The target is a sarcoplasmic calcium-binding protein-like protein from oysters (Ostreidae).

Target sequence: MDYLTKKWKYWYSYLDVNHDGMISFEDVEECRKKFAELHKLKADKAKSVNVDIEKWWNKYIFRAGAGKELSVDDFLNILTSDYKKDKAAFKKSIQECFEEVFNVIDIDKDRTIDMEEFLYAFRAFGHENEDILKTVFKSYKASNDKVPIRQLVDSWVQFVCDEDGSKKDVLREAFEKGM

Starting binder sequence: SLAEEARERYEAIVEAFRREYRDLVEAGASREELEDLVEDFKRMLEWLKAFMAWKAKKQLIKANQ

Backbone model:
Amino acid sequence: MDYLTKKWKYWYSYLDVNHDGMISFEDVEECRKKFAELHKLKADKAKSVNVDIEKWWNKYIFRAGAGKELSVDDFLNILTSDYKKDKAAFKKSIQECFEEVFNVIDIDKDRTIDMEEFLYAFRAFGHENEDILKTVFKSYKASNDKVPIRQLVDSWVQFVCDEDGSKKDVLREAFEKGM
Amino acid sequence: SLAEEARERYEAIVEAFRREYRDLVEAGASREELEDLVEDFKRMLEWLKAFMAWKAKKQLIKANQ
């Protein structure tokens, strides 16, 4: 539990887009605006992508607490409750969470993510340390400079769900370095 | 205006739902999968209500400064 809680605090800090110590509607709004700007989306496409981003935040981050700010303790309590209730269901839910967000990030729908898309996704969440992010991306196995979404999802699922601190975890290492 | 924004966001949510529902039907989705999508849509409408309430409160507080 202590190892998982530490990693969930990192995930919380990643989701705190404006770095004010609370997850709120402002983080969601900033994330969607940055994403549309970075990808230079036309108005109609931006509206569709904005719904997908907001649905992701609502479904997987705010859960049943829509309209409520989330402190780090709120976030940890939600994850701890889900994990203790049913570990397999928790892992499945986390897998769906990252599959859905990477589906949004994969604008051209080719089921792969290149370096630019990867950096833009992190920048939409307020993370702009390119050196660390490039190192993380290069740790995956790319084909034609593109990484299959499955690898990225598996990496995040391990980060969020796996209690075994002896396993190599590229996301944990990156967060520890200040990603 | 807030009313115009609420309408535009509602229409975008409805359009996304119609597209996703059509895509699932065409892919042969199960009844359970379709019911889950309906629940996601209902949750998105509740989210919109909360978001617009938050935004209205924020604008009211700012106007009183």

All structures here are computed, so every binding effect is a prediction rather than a measurement.

In the first round, the model estimates that Phe51Lys greatly diminishes binding. Phe51, on the binder's second helix, rests against target Phe25 in the starting design, and with lysine there the model finds no convincing placement for the binder. Trading an aromatic contact for a positive charge appears costly in this sequence context. The starting design remains the current lead.

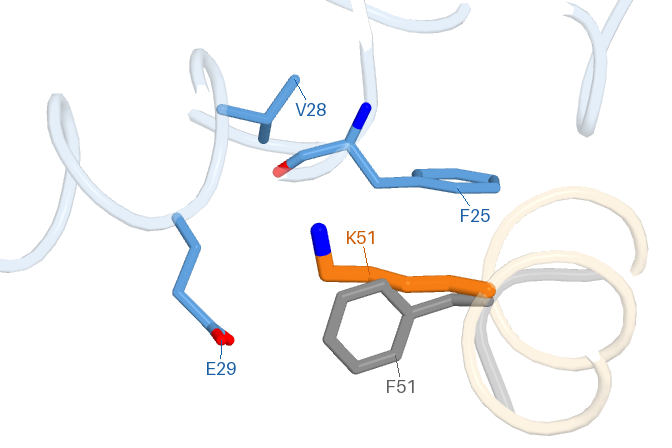
Phe51Lys laid onto the earlier pose near target Phe25, Val28 and Glu29, with the old side chain gray, the new one orange and target residues blue. The close-ups each come from a single predicted structure, whose polar contacts are dashed; the text follows the consensus of the predictions, so the two can differ.

Introducing Glu20Tyr into the binder's first helix sharply decreases its predicted affinity. Glu20 forms a salt bridge with target Lys55, though it also lies near the like-charged target Asp52. The tyrosine variant has no reliable docked structure, suggesting that the salt bridge is worth more than relief from that repulsion. Glu20 stays.

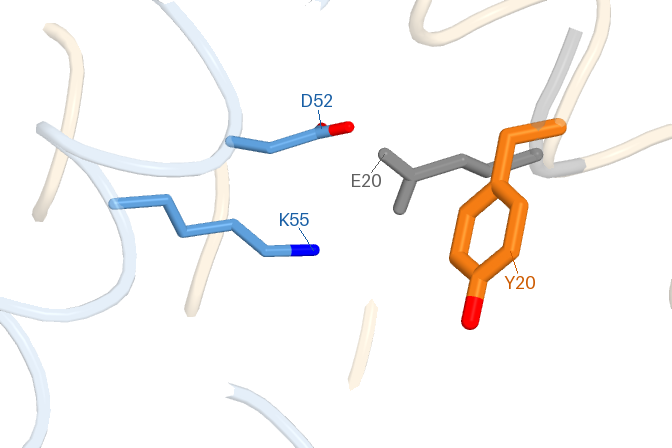
Glu20Tyr laid onto the earlier pose, with target Asp52 and Lys55.

Arg43Gly, on the second helix, produces much tighter modeled binding than the current lead. The arginine donates a hydrogen bond to the backbone of target Arg63. Glycine instead hydrogen-bonds through its own backbone to target Asn58, and binder Phe41 gains contact with target Lys55. Removing a long, positive side chain plausibly lets the helix settle closer to the target. This variant becomes the current lead.

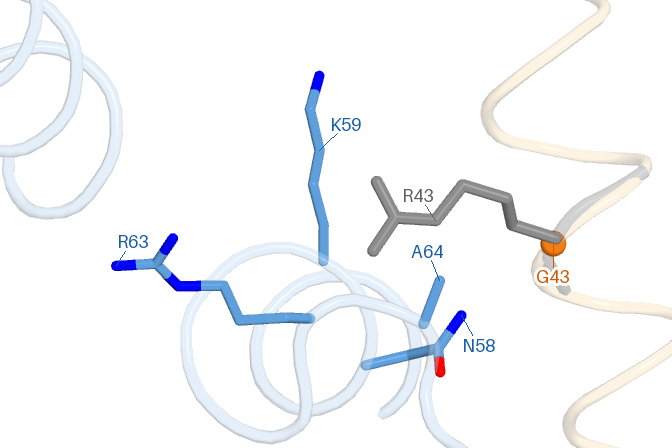
Arg43Gly with target Asn58, Lys59, Arg63 and Ala64.

Ala50Asn, also on the second helix, is predicted to be unfavorable for binding. Like alanine, asparagine touches target Phe25, and it adds a hydrogen bond to the backbone of target Ala66. However, binder Phe41 loses target Lys55, and binder Trp47 loses target Phe62. The larger side chain may nudge the helix out of its seat, and the edit is dropped.

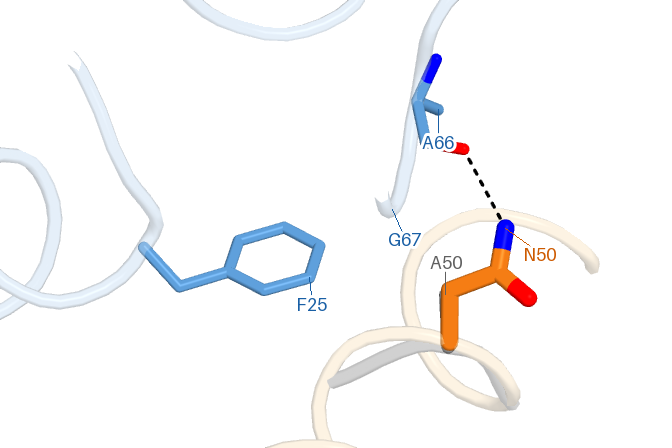
Ala50Asn with target Phe25, Ala66 and Gly67.

Predicted affinity for the Trp47Lys variant goes down steeply. Trp47 sits midway along the second helix and lies against target Phe25, Val28, Glu54, Asn58 and Phe62. With lysine, no dependable pose emerges. A thin, charged chain probably cannot cover the partly aromatic surface that the broad indole ring does, so Trp47 is retained.

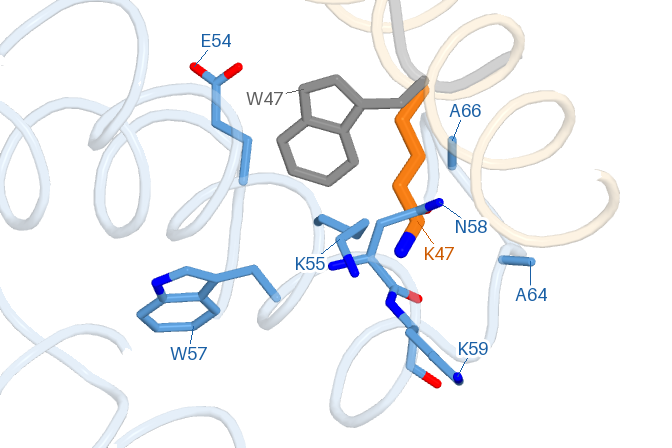
Trp47Lys laid onto the earlier pose, with target Glu54, Lys55, Trp57, Asn58, Lys59, Ala64 and Ala66.

The model estimates that Met44Leu diminishes binding. Both side chains, one helical turn before binder Trp47, lean on target Glu54 and Lys55, but in the variant Trp47 no longer reaches target Phe62. Flexible, unbranched methionine may fit along the hydrocarbon stems of these charged residues better than branched leucine. The current lead is unchanged.

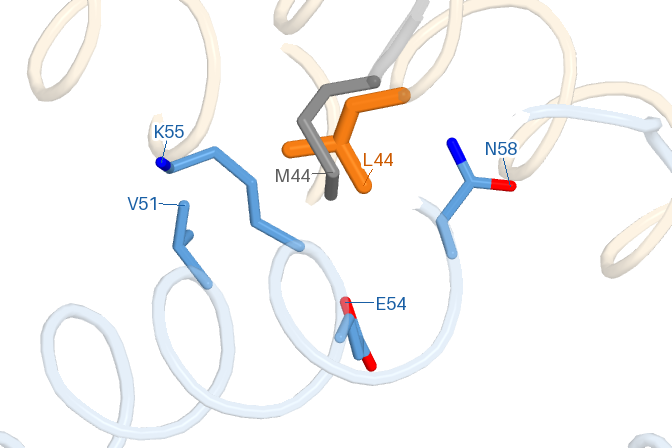
Met44Leu with target Val51, Glu54, Lys55 and Asn58.

Introducing Lys55Tyr late in the binder's second helix leaves predicted affinity essentially unchanged. Neither residue holds a lasting contact with the target, although neighboring binder Trp54 picks up target Glu29. The position seems to contribute little in this design, and the lysine is kept.

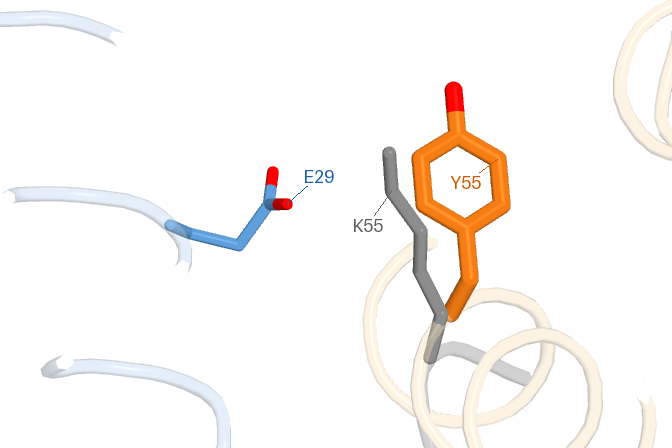
Binder edit Lys55Tyr with target Glu29.

Ala50Leu produces looser modeled binding than the current lead. Leucine keeps target Phe25 and reaches target Gly67, while binder Asp40 comes against target Lys55. In exchange, binder Ala16 loses target Val51, binder Arg19 loses a hydrogen bond to target Ser48, and binder Phe41 loses target Lys55. Since polar and nonpolar replacements both disturb contacts elsewhere, size is the likely problem. Ala50 stays.

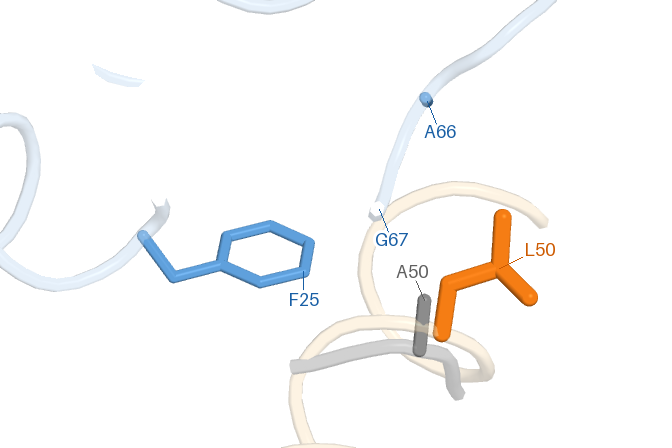
Ala50Leu with target Phe25, Ala66 and Gly67.

Leu37Ser, early in the second helix, is predicted to be favorable for binding. Neither leucine nor serine consistently touches the target. Binder Glu20 is no longer close to the like-charged target Asp52, and binder Phe41 gives up its contact with target Lys55. Eased repulsion could help, but the contacts do not clearly explain the gain. Ser37 joins Gly43 in the current lead.

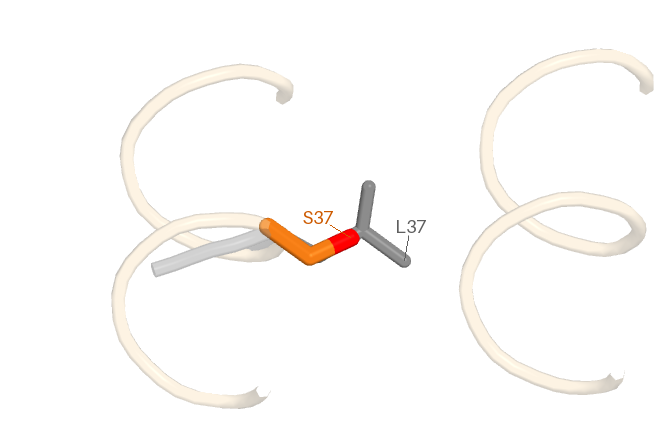
Leu37Ser, with no target residue close enough to be drawn.

Predicted affinity for the Arg9Asp variant goes down. Arg9, on the first helix, forms salt bridges with target Glu29 and Glu54 while sitting near the positive target Arg32. Aspartate makes no persistent contact. Binder Lys55 now pairs with Glu29, also near Arg32, and binder Asp40 meets target Lys55, but binder Ala16 loses target Val51 and binder Phe51 loses Glu29. Leaving Glu54 without a positive partner may account for the decline. The edit is set aside.

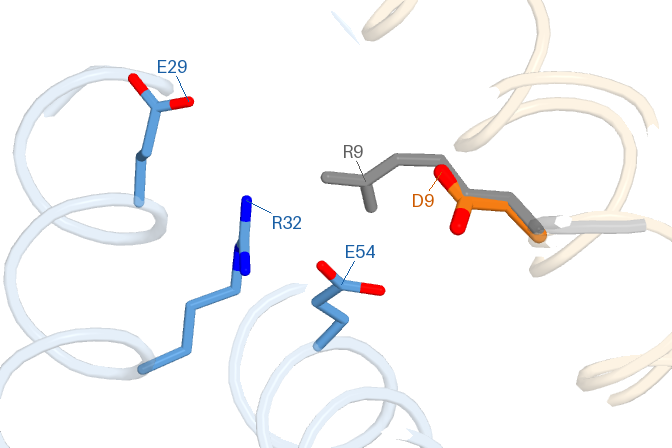
Arg9Asp with target Glu29, Arg32 and Glu54.

The model estimates that Phe51Lys, now made in the lead carrying Ser37 and Gly43, diminishes binding. The phenylalanine contacts target Phe25 and Glu29. The variant docks in a different way, with Lys51 hydrogen-bonded to the backbone of target Gly126. The original site apparently accommodates lysine poorly with the rest of this sequence in place, and the current lead stands.

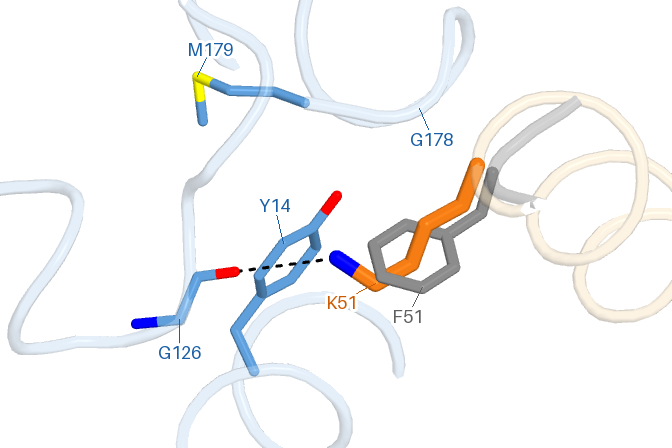
Phe51Lys with the old binder laid onto the new pose, near target Tyr14, Gly126, Gly178 and Met179.

Introducing Ala50Asn into this same lead greatly decreases its predicted affinity. Ala50 nestles against target Phe25 and Lys68. With asparagine the pose shifts, and the residue hydrogen-bonds to the backbone of target Glu176 instead. This again suggests there is little room beside Phe25, and alanine is kept.

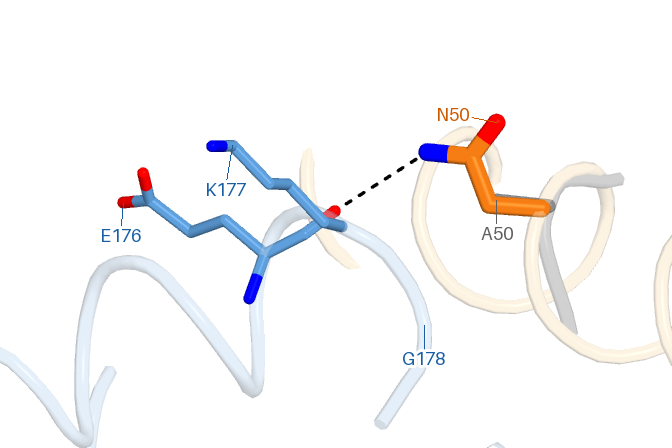
Ala50Asn with the old binder laid onto the new pose, near target Glu176, Lys177 and Gly178.

Met44Lys produces far looser modeled binding than the current lead. Methionine lies along target Glu54 and Lys55, whereas the lysine variant has no well-defined bound position. Lysine is also unbranched, but it would bring a charge into a packed spot beside target Lys55. Together with the leucine result, this suggests that both shape and neutrality matter. Met44 stays.

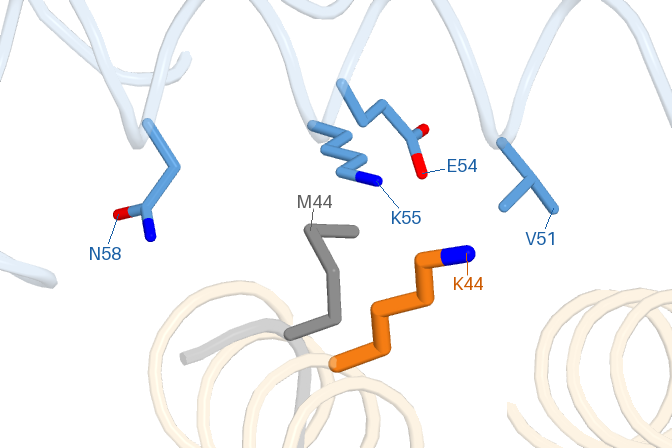
Met44Lys with target Val51, Glu54, Lys55 and Asn58.

Trp47Arg is predicted to be highly unfavorable for binding. In this lead, the tryptophan touches target Phe25, Val28, Glu54, Asn58, Phe62 and Lys68. With arginine, the model cannot place the binder with any certainty. Its flat guanidinium group is charged and strongly hydrated, which probably makes it a poor substitute for an aromatic ring. The edit is discarded.

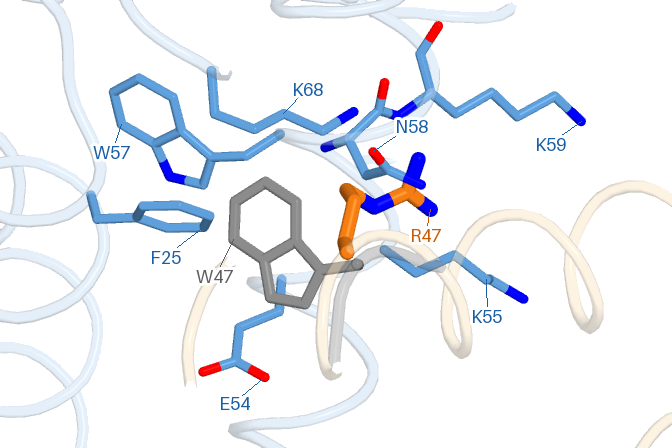
Trp47Arg laid onto the earlier pose, with target Phe25, Glu54, Lys55, Trp57, Asn58, Lys59 and Lys68.

Predicted affinity for the Arg9Asp/Phe51Lys variant goes up. Asp9 gives up the arginine's salt bridges to target Glu29 and Glu54, along with its closeness to target Arg32. Lys51 loses the phenylalanine's contact with Glu29, but still lies against target Phe25 and forms a salt bridge with Glu54. Binder Lys55 pairs with Glu29, and binder Asp40 gains packing and a salt bridge with target Lys55.

Each edit alone weakens predicted binding in this same lead, so the benefit belongs to the pair. A reasonable inference is that Arg9 and Lys51 compete for the same acidic patch, and that removing the arginine lets the lysine take over Glu54. Both edits enter the current lead.

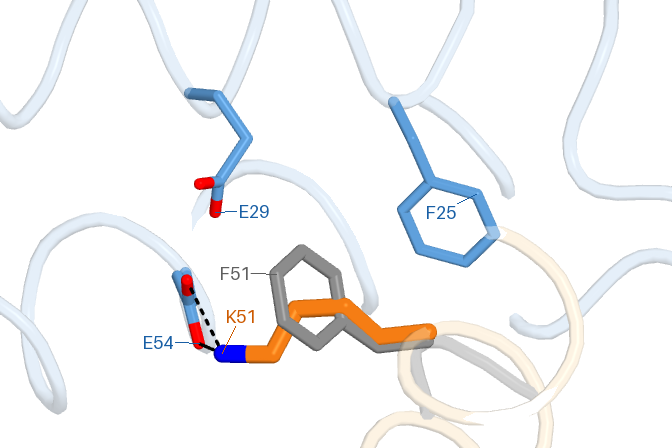
The Phe51Lys edit of Arg9Asp/Phe51Lys, with target Phe25, Glu29 and Glu54.

The model estimates that Trp47Tyr does not appreciably change binding. Tyrosine preserves the contacts with target Phe25, Glu54, Asn58 and Phe62, while losing target Val28 and the hydrogen bond that tryptophan makes to Glu54 in this lead. Set against the lysine and arginine variants, this suggests that an aromatic ring is the essential feature. With no gain, Trp47 remains.

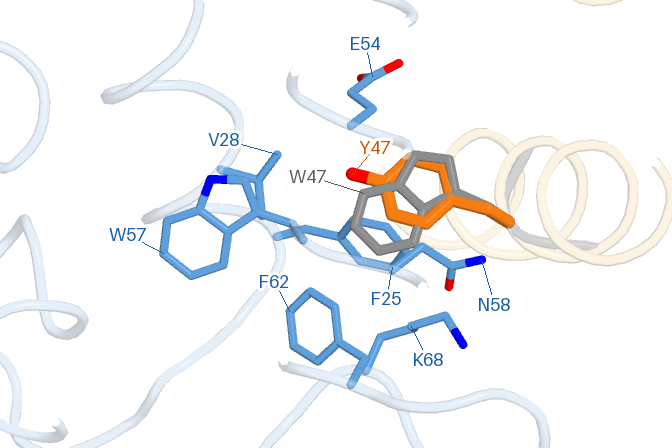
Trp47Tyr with target Phe25, Val28, Glu54, Trp57, Asn58, Phe62 and Lys68.

Introducing Lys58Ile toward the end of the binder's second helix sharply decreases predicted affinity. Lys58 forms a salt bridge with target Glu26, while isoleucine has no stable partner. Binder Ile13 also loses target Val51, binder Asp40 loses its packing against target Lys59, and binder Trp47 loses its hydrogen bond to target Glu54. Binder Glu5 moves near the like-charged target Glu29. The salt bridge may hold the whole binder in register, and Lys58 stays.

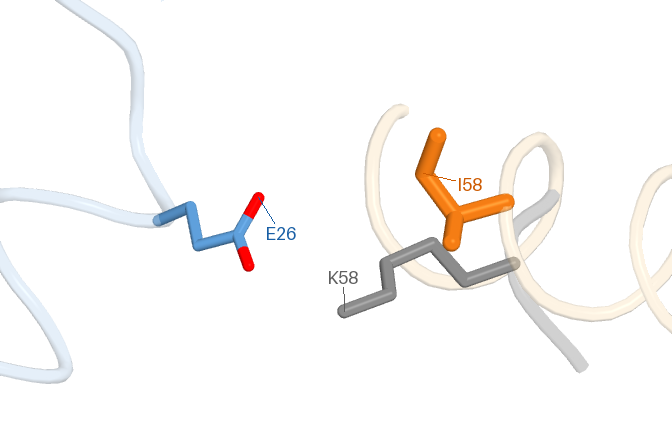
Lys58Ile with target Glu26.

The best design overall is Arg9Asp/Leu37Ser/Arg43Gly/Phe51Lys. It is predicted to bind much more tightly than the starting design, and its modeled interface is well defined.

Final binder sequence: SLAEEAREDYEAIVEAFRREYRDLVEAGASREELEDSVEDFKGMLEWLKAKMAWKAKKQLIKANQ

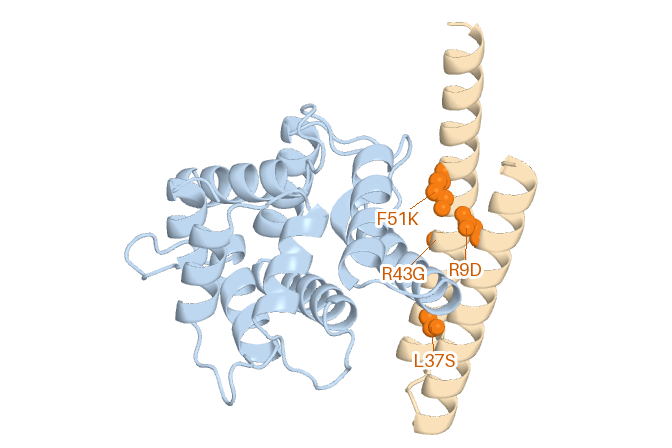
The final complex, with the target pale blue, the binder pale orange and side chains that differ from the start as orange spheres.

The predictions favor a binder whose second helix lays an aromatic ring, tryptophan or tyrosine, at position 47 against target Phe25, Glu54, Asn58 and Phe62. Around it they favor methionine at 44, alanine at 50, and glycine at 43, where the backbone can reach target Asn58. Serine is preferred to leucine at 37, for reasons that remain unclear. Binder Trp54 covers target Phe25, Glu26 and Glu29, and binder Ile13 and Ala16 meet target Val51, though these positions are untested.

Complementary charges surround this core. The models favor keeping binder Lys58 opposite target Glu26 and binder Glu20 opposite target Lys55, while the untested binder Asp40 pairs with target Lys55 and Lys59. Target Glu54 appears to want a single positive partner, best supplied by Lys51 combined with Asp9, an arrangement in which binder Lys55 serves target Glu29. The changes to avoid, by these predictions, are positive charges at 44 or 47, leucine at 44, larger side chains at 50, loss of the salt bridges at 20 or 58, and either Arg9Asp or Phe51Lys without the other.